Mutating an antibody against ribonuclease P protein component 4

The target is archaeal ribonuclease P protein component 4: MQRDSNRKIALERIELLFELAKKSENKLSDRYVYLARKISMRYNLKFPKSLKQRFCHHCYIYFKPERVTVRISTKNKAVEYTCSECDKVTRYGYQRKKNNT

The starting antibody Fv, numbered sequentially along each chain: VH: QITLKESGPTLVKPTQTLTLTCTFSGFFFGGGNGGISWIRQPPGKALEWLASIESDDDKYNNPSLKSRLTVTKDTSKNQVVLTMTNMDPVDTATYYCARYFVYKGKPEPFRIWGQGTLVTVSS VL: DIQMTQSPSSLSTSVGDRVTITCRASQDISNRLAWYQQKPGKAPKLLIYAASSLKSGVASRFSGSGSGTDFTFTISSLQPEDVATYFCQQYYNYSFTFGQGTKLEIK

The two are predicted to dock like this:
């Protein structure tokens, strides 16, 4: 009971930190990502996919538009996020459900 | 927008202790995702790595010099400090600080360098 | 301590020429090898990481290859602004070591 309530509050704090990261300057945005990761590890929480895509999973900077290149790779069947700070690529698989109509 | 800048004395006498400060800006130095290293280059010679400190306070010293080197940080001032004891004329070099990332416990190359500061050791 | 041996120590060639510089590690370092450019009075600039990956914003005439102990850096067509010293660096472990450098000049 107490742990489930604490995990719910922790997730809400993580979401607030990402809202702050979106509107802050890069240094502060990156600090908010760090704090969110710290909360995630303390409470054993998984980031929702929408938040996972908001930062680099190699160097952990927050993805402002100028810090990431997003492309669709049909060869790899993935959306590729290239971090401009560390040059590493994170791939998210996409599945286009075929419309059988 | 990311900068590193070395500061400290440009002239030191033999046997004195050198203290250099690397002041950084434009990035968050935290969360165990990287470090700052000190690297020197004697005039016309190869680069030599001296010491590193990571955001989680892990420290690495060049074994050939490790008894002479201390690296510390003050994250509230955005500073990394190198102390090098018992300076000798052969230690005359340009001293750089440089940033590297850590990924899966392994270091990455130096993507951002300070401009360097020349330290001359003479009588 | 991983020793990096670089050759040649200096090179004088013409604009448009292909430049090749080699670096040898004293042990297997996988692909954990970087190449830097350093102009006189300036800090080093990273060009290539992971032996062959071009850092973003670096001209495509620069390239690298190799794995293990033997590595090669190439400028496909030398430009006047490429006059600099070039050196390799291993980052296989936290005891970073550098090649002694190759000074590149134009005839």
């Amino acid at each position: 009971m107490q742990r489930d309530s604490n995990r719910k509050i922790a997730l809400e704090r993580i979401e607030l930190l990402f809202e702050l990261a979106k509107k802050s300057e890069n240094k502060l945005s990156d600090r908010y990502v760090y704090l969110a990761r710290k909360i995630s590890m303390r409470y054993n929480l998984k980031f929702p996919k929408s938040l996972k895509q908001r930062f680099c999973h190699h160097c952990y900077i927050y993805f402002k538009p100028e810090r990431v290149t997003v492309r669709i790779s049909t060869k790899n069947k993935a959306v590729e996020y290239t971090c401009s700070e560390c040059d590493k690529v994170t791939r998210y698989g996409y599945q286009r459900k075929k419309n059988n109509t | 927008q990311i900068t590193l800048k070395e500061s400290g004395p440009t002239l030191v006498k033999p046997t004195q202790t050198l203290t250099l400060t690397c002041t950084f800006s434009g990035f968050f130095f935290g969360g165990g995702n990287g470090g700052i290293s000190w690297i020197r280059q004697p005039p016309g010679k190869a680069l030599e790595w001296l010491a590193s400190i990571e955001s989680d306070d892990d420290k690495y010293n060049n074994p050939s010099l490790k008894s002479r080197l201390t690296v510390t940080k003050d994250t509230s001032k955005n500073q990394v400090v190198l102390t090098m004891t018992n300076m000798d004329p052969v230690d005359t070099a340009t001293y750089y600080c440089a940033r590297y990332f850590v990924y899966k416990g392994k270091p990455e190359p130096f993507r951002i360098w300070g401009q360097g500061t020349l330290v001359t050791v003479s009588s | 301590d991983i020793q990096m041996t670089q050759s040649p120590s200096s090179l004088s060639t013409s604009v448009g020429d292909r430049v090749t510089i080699t670096c040898r590690a004293s042990q297997d370092i996988s692909n954990r090898l970087a190449w830097y450019q350093q102009k006189p009075g300036k800090a080093p600039k990273l060009l290539i990481y992971a032996a062959s990956s071009l850092k973003s914003g670096v001209a495509s005439r620069f390239s690298g290859s190799g794995s293990g102990t033997d590595f090669t850096f190439t400028i496909s067509s030398l430009q006047p602004e490429d006059v600099a010293t070039y050196f390799c660096q291993q980052y296989y472990n936290y005891s970073f070591t550098f090649g002694q450098g190759t000074k590149l000049e134009i005839k």

Plausible as they may be, all structures and binding effects here are predictions, not measurements.

Q: Heavy Gly32 has no steady partner, while heavy Tyr103 hydrogen-bonds to target His58 and rests against it and Lys88. Do heavy G32R and Y103F improve recognition?

A: No, predicted recognition is about the same, so the starting design stays. Heavy Arg32 finds no partner. Heavy Phe103 trades the hydrogen bond for contact with target Cys59 and Cys86, and heavy Glu108 loses its salt bridge to target Lys88. Gains and losses may cancel.

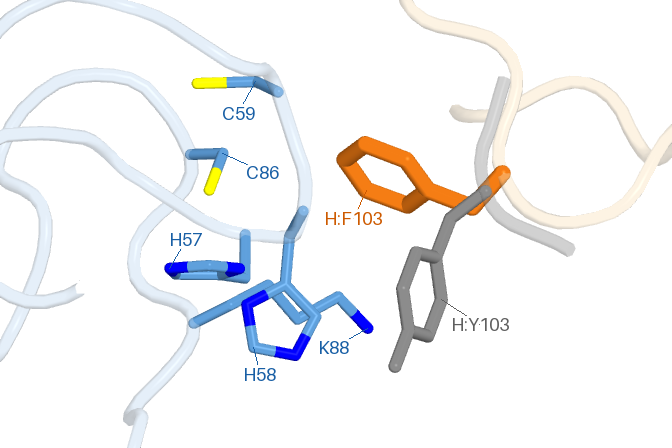
Heavy Y103F, old side chain gray and new orange, with target His58, Cys59, Cys86 and Lys88 in blue. Throughout, dashed lines are the polar contacts of just the one model drawn; the text follows the consensus of the predictions, so the two can differ.

Q: Heavy Gly31 grazes target Tyr34 and Arg37, heavy Tyr103 meets target His58 and Lys88, and light Phe96 makes no lasting contact. Is heavy G31V and Y103F with light F96P an improvement over the running best?

A: No, it's a predicted step backward. No reliable pose emerges, so contacts cannot explain why.

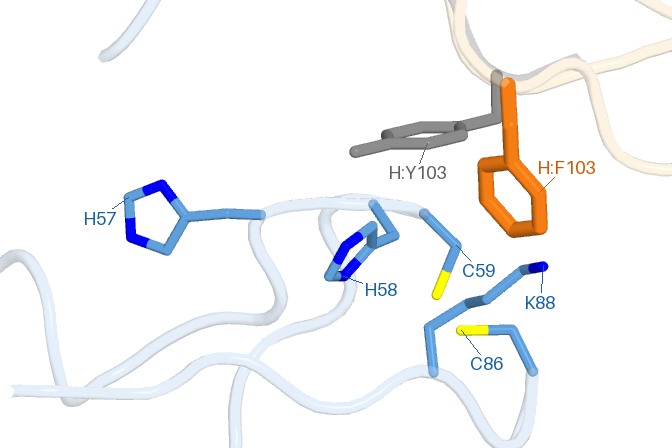
Heavy Y103F with target His58, Cys59, Cys86 and Lys88.

Q: What's the verdict on heavy G31V and G32R, replacing the glycine near target Tyr34 and its unengaged neighbour?

A: Unfavourable, with weaker predicted binding. The antibody cannot be placed with confidence; perhaps this version of the loop needs glycine's flexibility.

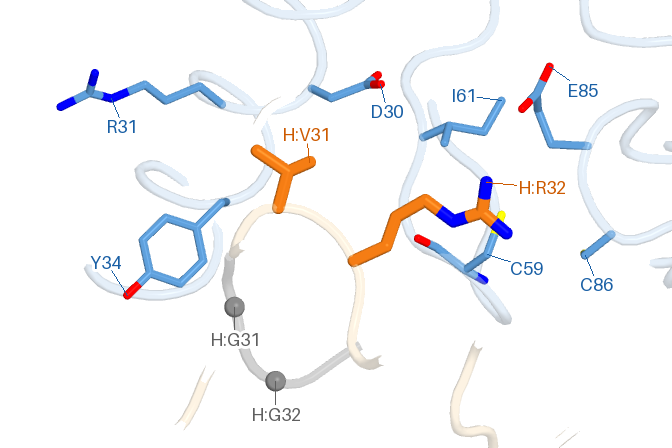
Heavy G31V and G32R laid onto the earlier pose, with target Asp30, Tyr34, Cys59 and Glu85.

Q: Heavy Gly32 and Gly34 lack steady contacts, and heavy Tyr103 bonds to target His58. Is a design with heavy G32R, G34I and Y103F worth pursuing?

A: Yes, it is predicted to bind better and becomes the running best. Heavy Arg32 forms salt bridges with target Asp30 and Glu85 and takes over heavy Asn33's hydrogen bond to the target Cys59 backbone. Heavy Arg99 also pairs with target Glu85, and heavy Phe103 lies against target His58, Cys86 and Lys88. Only G34I separates this from the first design tried, so the isoleucine, itself without steady contact, probably helps by shaping the loop.

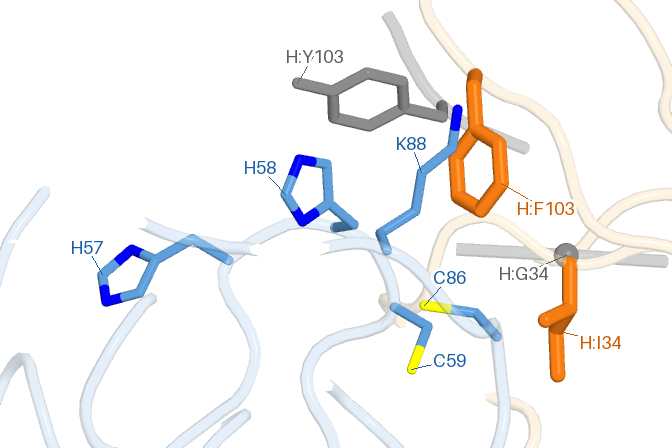
Heavy Y103F and G34I with target His58, Cys59, Cys86 and Lys88.

Q: Heavy Gly31's backbone now hydrogen-bonds to target Arg37, and heavy Asn33 skims target His58 and Tyr60. Is complex formation favoured or disfavoured by heavy G31V and N33P?

A: Favoured, in the prediction, and both carry forward. Heavy Val31 sits against target Tyr34, and heavy Pro33 against target Cys59 and Tyr60. This nonpolar contact may outweigh the loss of that hydrogen bond and of heavy Arg32's bridge to target Asp30.

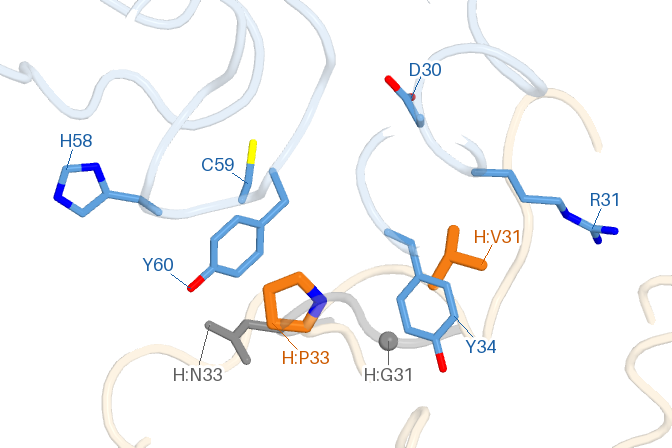
Heavy G31V and N33P with target Tyr34, Cys59 and Tyr60.

Q: Heavy Arg32 holds target Glu85 and the Cys59 backbone. Does heavy R32E confer improved recognition?

A: No, predicted recognition worsens sharply, with no dependable pose. Target Asp30 and Glu85 probably repel the added negative charge.

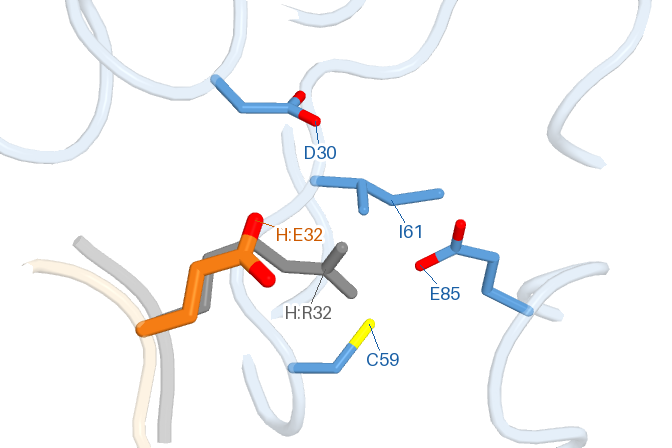
Heavy R32E laid onto the earlier pose, with target Asp30, Cys59 and Glu85.

Q: Heavy Phe103 spans target His58, Cys59, Cys86 and Lys88, and light Ser56 hydrogen-bonds to target Asp87. Is heavy F103L with light S56V an improvement?

A: No, it's a large step backward in predicted binding. The leucine misses the target cysteines, and the valine touches target Asp87 without hydrogen bonding. Either loss could be responsible.

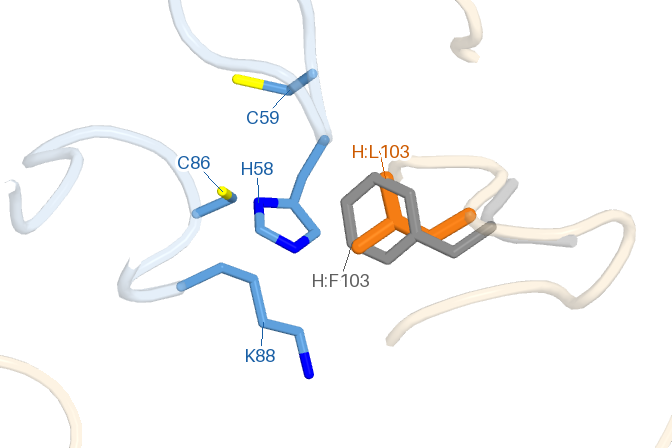
Heavy F103L with target His58, Cys59, Cys86 and Lys88.

Q: Heavy Gly26 brushes target Lys27, heavy Arg99 pairs with target Glu85, and heavy Phe103 covers the target cysteines. What's the verdict on heavy G26I, R99F and F103P?

A: Unfavourable, with far weaker predicted binding and no trustworthy pose. Removing both a salt bridge and a well-seated ring is a plausible cause.

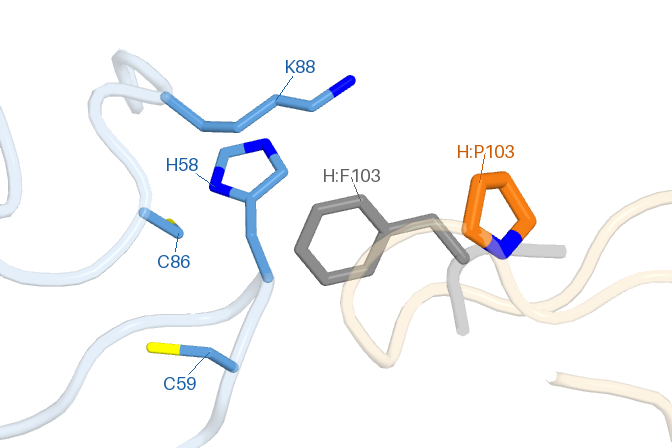
Heavy F103P with target His58, Cys59, Cys86 and Lys88.

Q: Heavy Pro33 nestles against target Cys59 and Tyr60. Is heavy P33V worth pursuing?

A: No, it is expected to bind far worse. Valine only grazes target Tyr60. The side chains are similar in size, so proline's ring and backbone constraint probably matter more than nonpolar bulk.

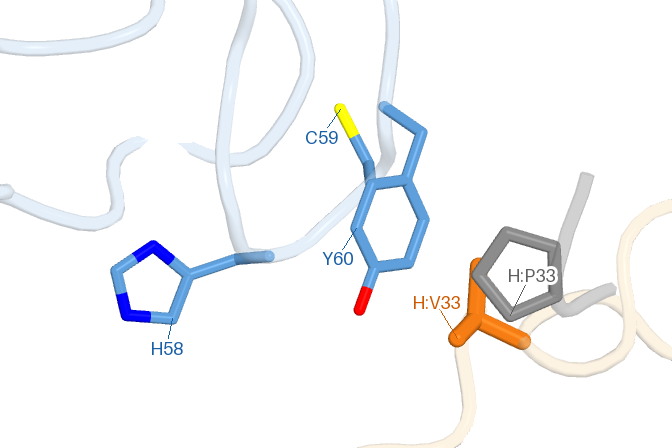
Heavy P33V with target His58, Cys59 and Tyr60.

Q: Heavy Phe103 covers the target cysteines, while heavy Arg111 pairs with target Asp87 and hydrogen-bonds to the Cys86 backbone. Do heavy F103Q and R111L favour or disfavour complex formation?

A: They are predicted to disfavour it strongly. The glutamine keeps only target His58 and Lys88, and the leucine merely touches target Cys86. New contacts elsewhere apparently cannot replace the ring and the charge.

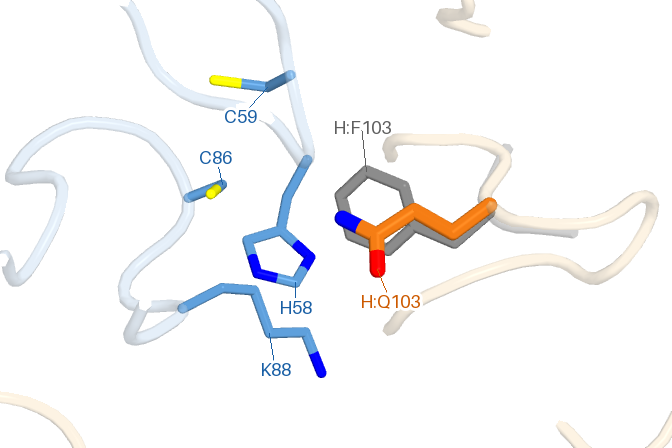
Heavy F103Q with target His58, Cys59, Cys86 and Lys88.

Q: Heavy Arg32 bonds to target Cys59 and Glu85, and heavy Phe101 lies against both and target Cys86. Do heavy R32G and F101W improve recognition?

A: No, modelled recognition is far worse, and the pose is uncertain. Glycine may loosen the loop, or tryptophan may crowd the site.

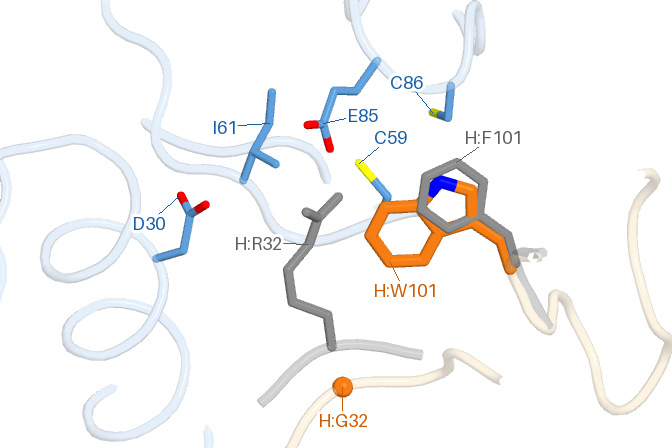
Heavy R32G and F101W laid onto the earlier pose, with target Cys59, Glu85 and Cys86.

Q: Heavy Gly26 skims target Lys27, heavy Phe101 meets the target cysteines, and heavy Arg111 holds target Asp87. Is the heavy G26Y, F101H and R111V design an improvement?

A: No, it's a major predicted setback, without a credible pose. A more polar ring and a lost salt bridge could both contribute.

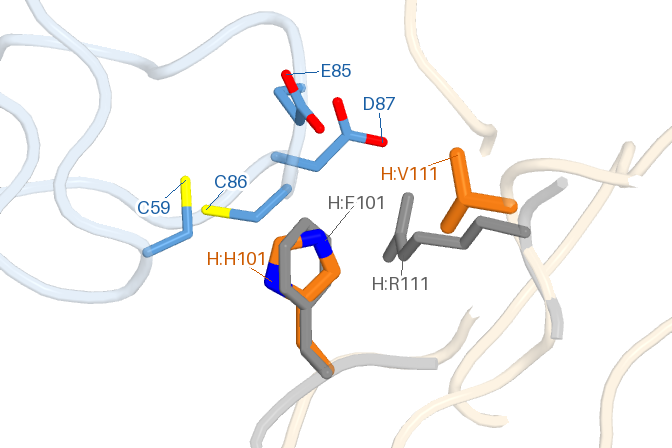
Heavy F101H and R111V with target Cys59, Glu85, Cys86 and Asp87.

Q: Light Tyr49, in the framework, leans on target Asp87. What's the verdict on light Y49L?

A: Neutral. Predicted binding is essentially unchanged, and the tyrosine stays. Leucine makes no steady contact, suggesting that this one contributes little.

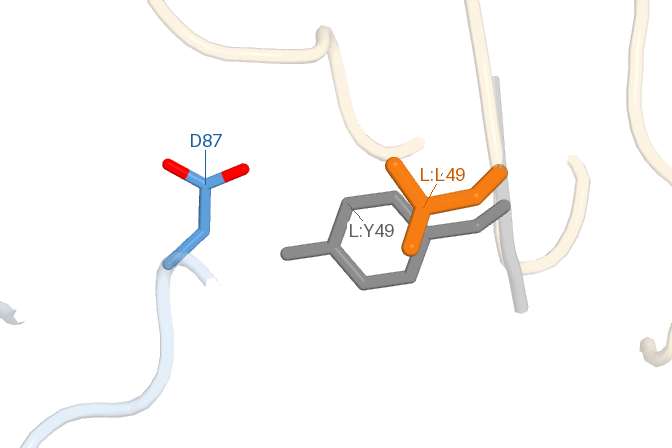
Light Y49L with target Asp87.

Q: Heavy Gly30 brushes target Tyr34, heavy Val31 presses against it, and heavy Phe101 covers target Cys59, Glu85 and Cys86. Are heavy G30N, V31G and F101N worth pursuing?

A: No, computed binding is far worse. Heavy Asn30 meets target Tyr34 and heavy Gly31 regains target Arg37, but heavy Asn101 hardly reaches the target, and heavy Phe103 leaves the cysteines. The two rings may normally support each other.

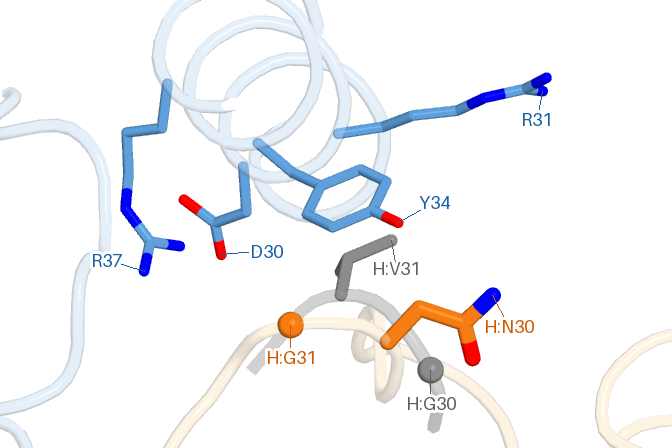
Heavy G30N and V31G with target Tyr34 and Arg37.

Q: Heavy Phe27 grazes target Lys27, and heavy Arg99 pairs with target Glu85. Is complex formation favoured or disfavoured by heavy F27D and R99Y?

A: Strongly disfavoured in the prediction, with no convincing pose. Tyrosine cannot form the salt bridge, and aspartate might unsettle the heavy CDR-H1 loop.

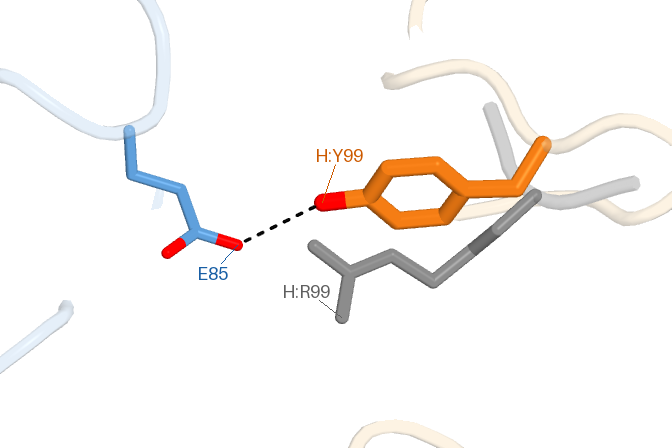
Heavy R99Y with target Glu85.

Q: Heavy Arg32 bonds to target Cys59 and Glu85, while light Tyr49 and Ser56 meet target Asp87. Does heavy R32S with light Y49F and S56T improve recognition?

A: No, predicted recognition is about the same, and none is kept. The serine preserves the hydrogen bond to target Cys59, and both light replacements maintain their contacts. Both salt bridges to target Glu85 disappear, so they seem dispensable here, perhaps offset by heavy Val31 reaching target Asp30.

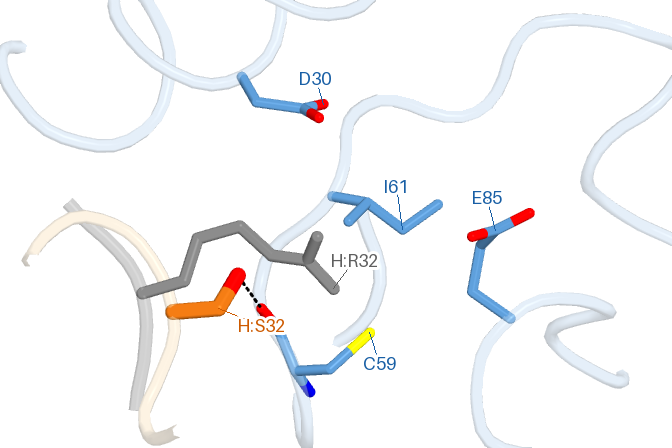
Heavy R32S with target Asp30, Cys59 and Glu85.

Q: Heavy Gly30 only skims target Tyr34. Is heavy G30E an improvement over the running best?

A: Yes, a predicted improvement, and it is kept. The glutamate also just skims target Tyr34, so its own contacts do not explain the gain. Heavy Arg32 regains its bridge to target Asp30, suggesting an indirect effect.

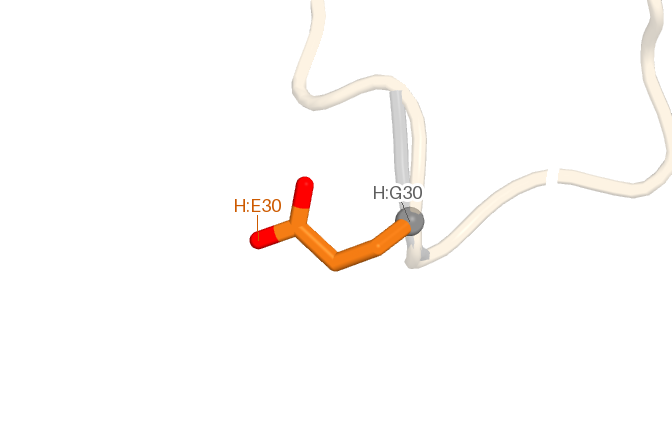
Heavy G30E, with no target residue close enough to draw.

Q: Heavy Gly26 brushes target Lys27, heavy Arg111 holds target Cys86 and Asp87, and light Tyr49 touches that aspartate. Is heavy G26S and R111Y with light Y49W worth pursuing?

A: No, it is predicted to bind far worse. The serine and tryptophan keep their predecessors' contacts, but heavy Tyr111 shifts to target Glu85. Light Lys55 picks up target Asp87, while heavy Arg32 and Pro33 lose contacts. Losing heavy Arg111 may disturb the wider fit.

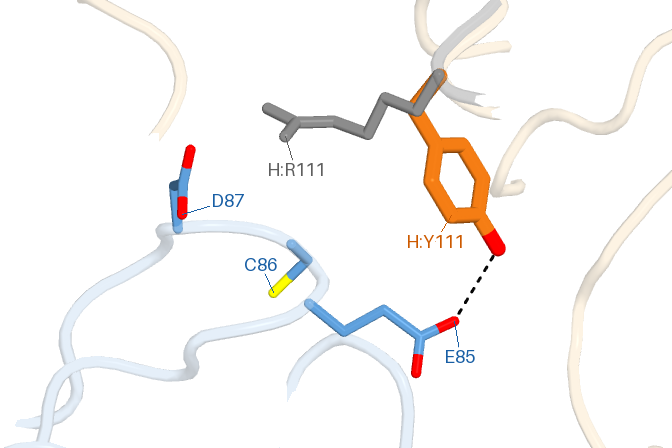
Heavy R111Y with target Glu85, Cys86 and Asp87.

The best design overall, predicted to bind far better than the start, carries heavy G30E, G31V, G32R, N33P, G34I and Y103F: VH: QITLKESGPTLVKPTQTLTLTCTFSGFFFEVRPIGISWIRQPPGKALEWLASIESDDDKYNNPSLKSRLTVTKDTSKNQVVLTMTNMDPVDTATYYCARYFVFKGKPEPFRIWGQGTLVTVSS VL: DIQMTQSPSSLSTSVGDRVTITCRASQDISNRLAWYQQKPGKAPKLLIYAASSLKSGVASRFSGSGSGTDFTFTISSLQPEDVATYFCQQYYNYSFTFGQGTKLEIK

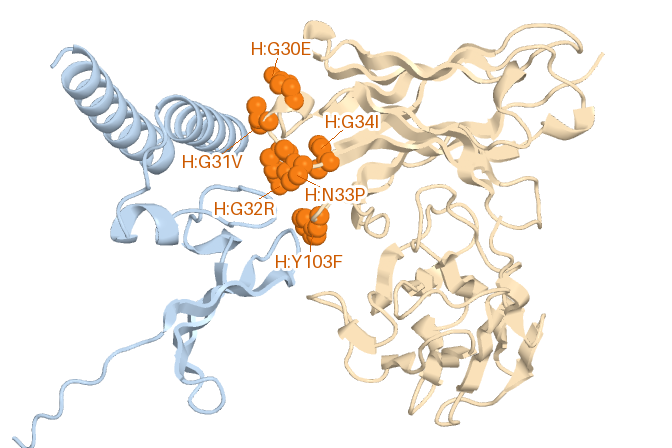
The final complex, target pale blue and antibody pale orange, with mutated side chains as orange spheres.

The predictions favour phenylalanines at heavy 101 and 103 in CDR-H3, covering target Cys59 and Cys86, alongside heavy Arg111 pairing with target Asp87 and heavy Arg99 with target Glu85. These residues were only replaced alongside other mutations, so their individual worth is uncertain.

In CDR-H1, they favour heavy Pro33 against target Cys59 and Tyr60, heavy Val31 against target Tyr34, and a hydrogen-bond donor at heavy 32, with heavy Glu30 and Ile34 apparently helping indirectly. Light 56 seems to suit a small hydroxyl side chain facing target Asp87, while light 49 tolerates change. They argue against negative charge at heavy 32, valine at heavy 33, and giving up the CDR-H3 phenylalanines or arginines.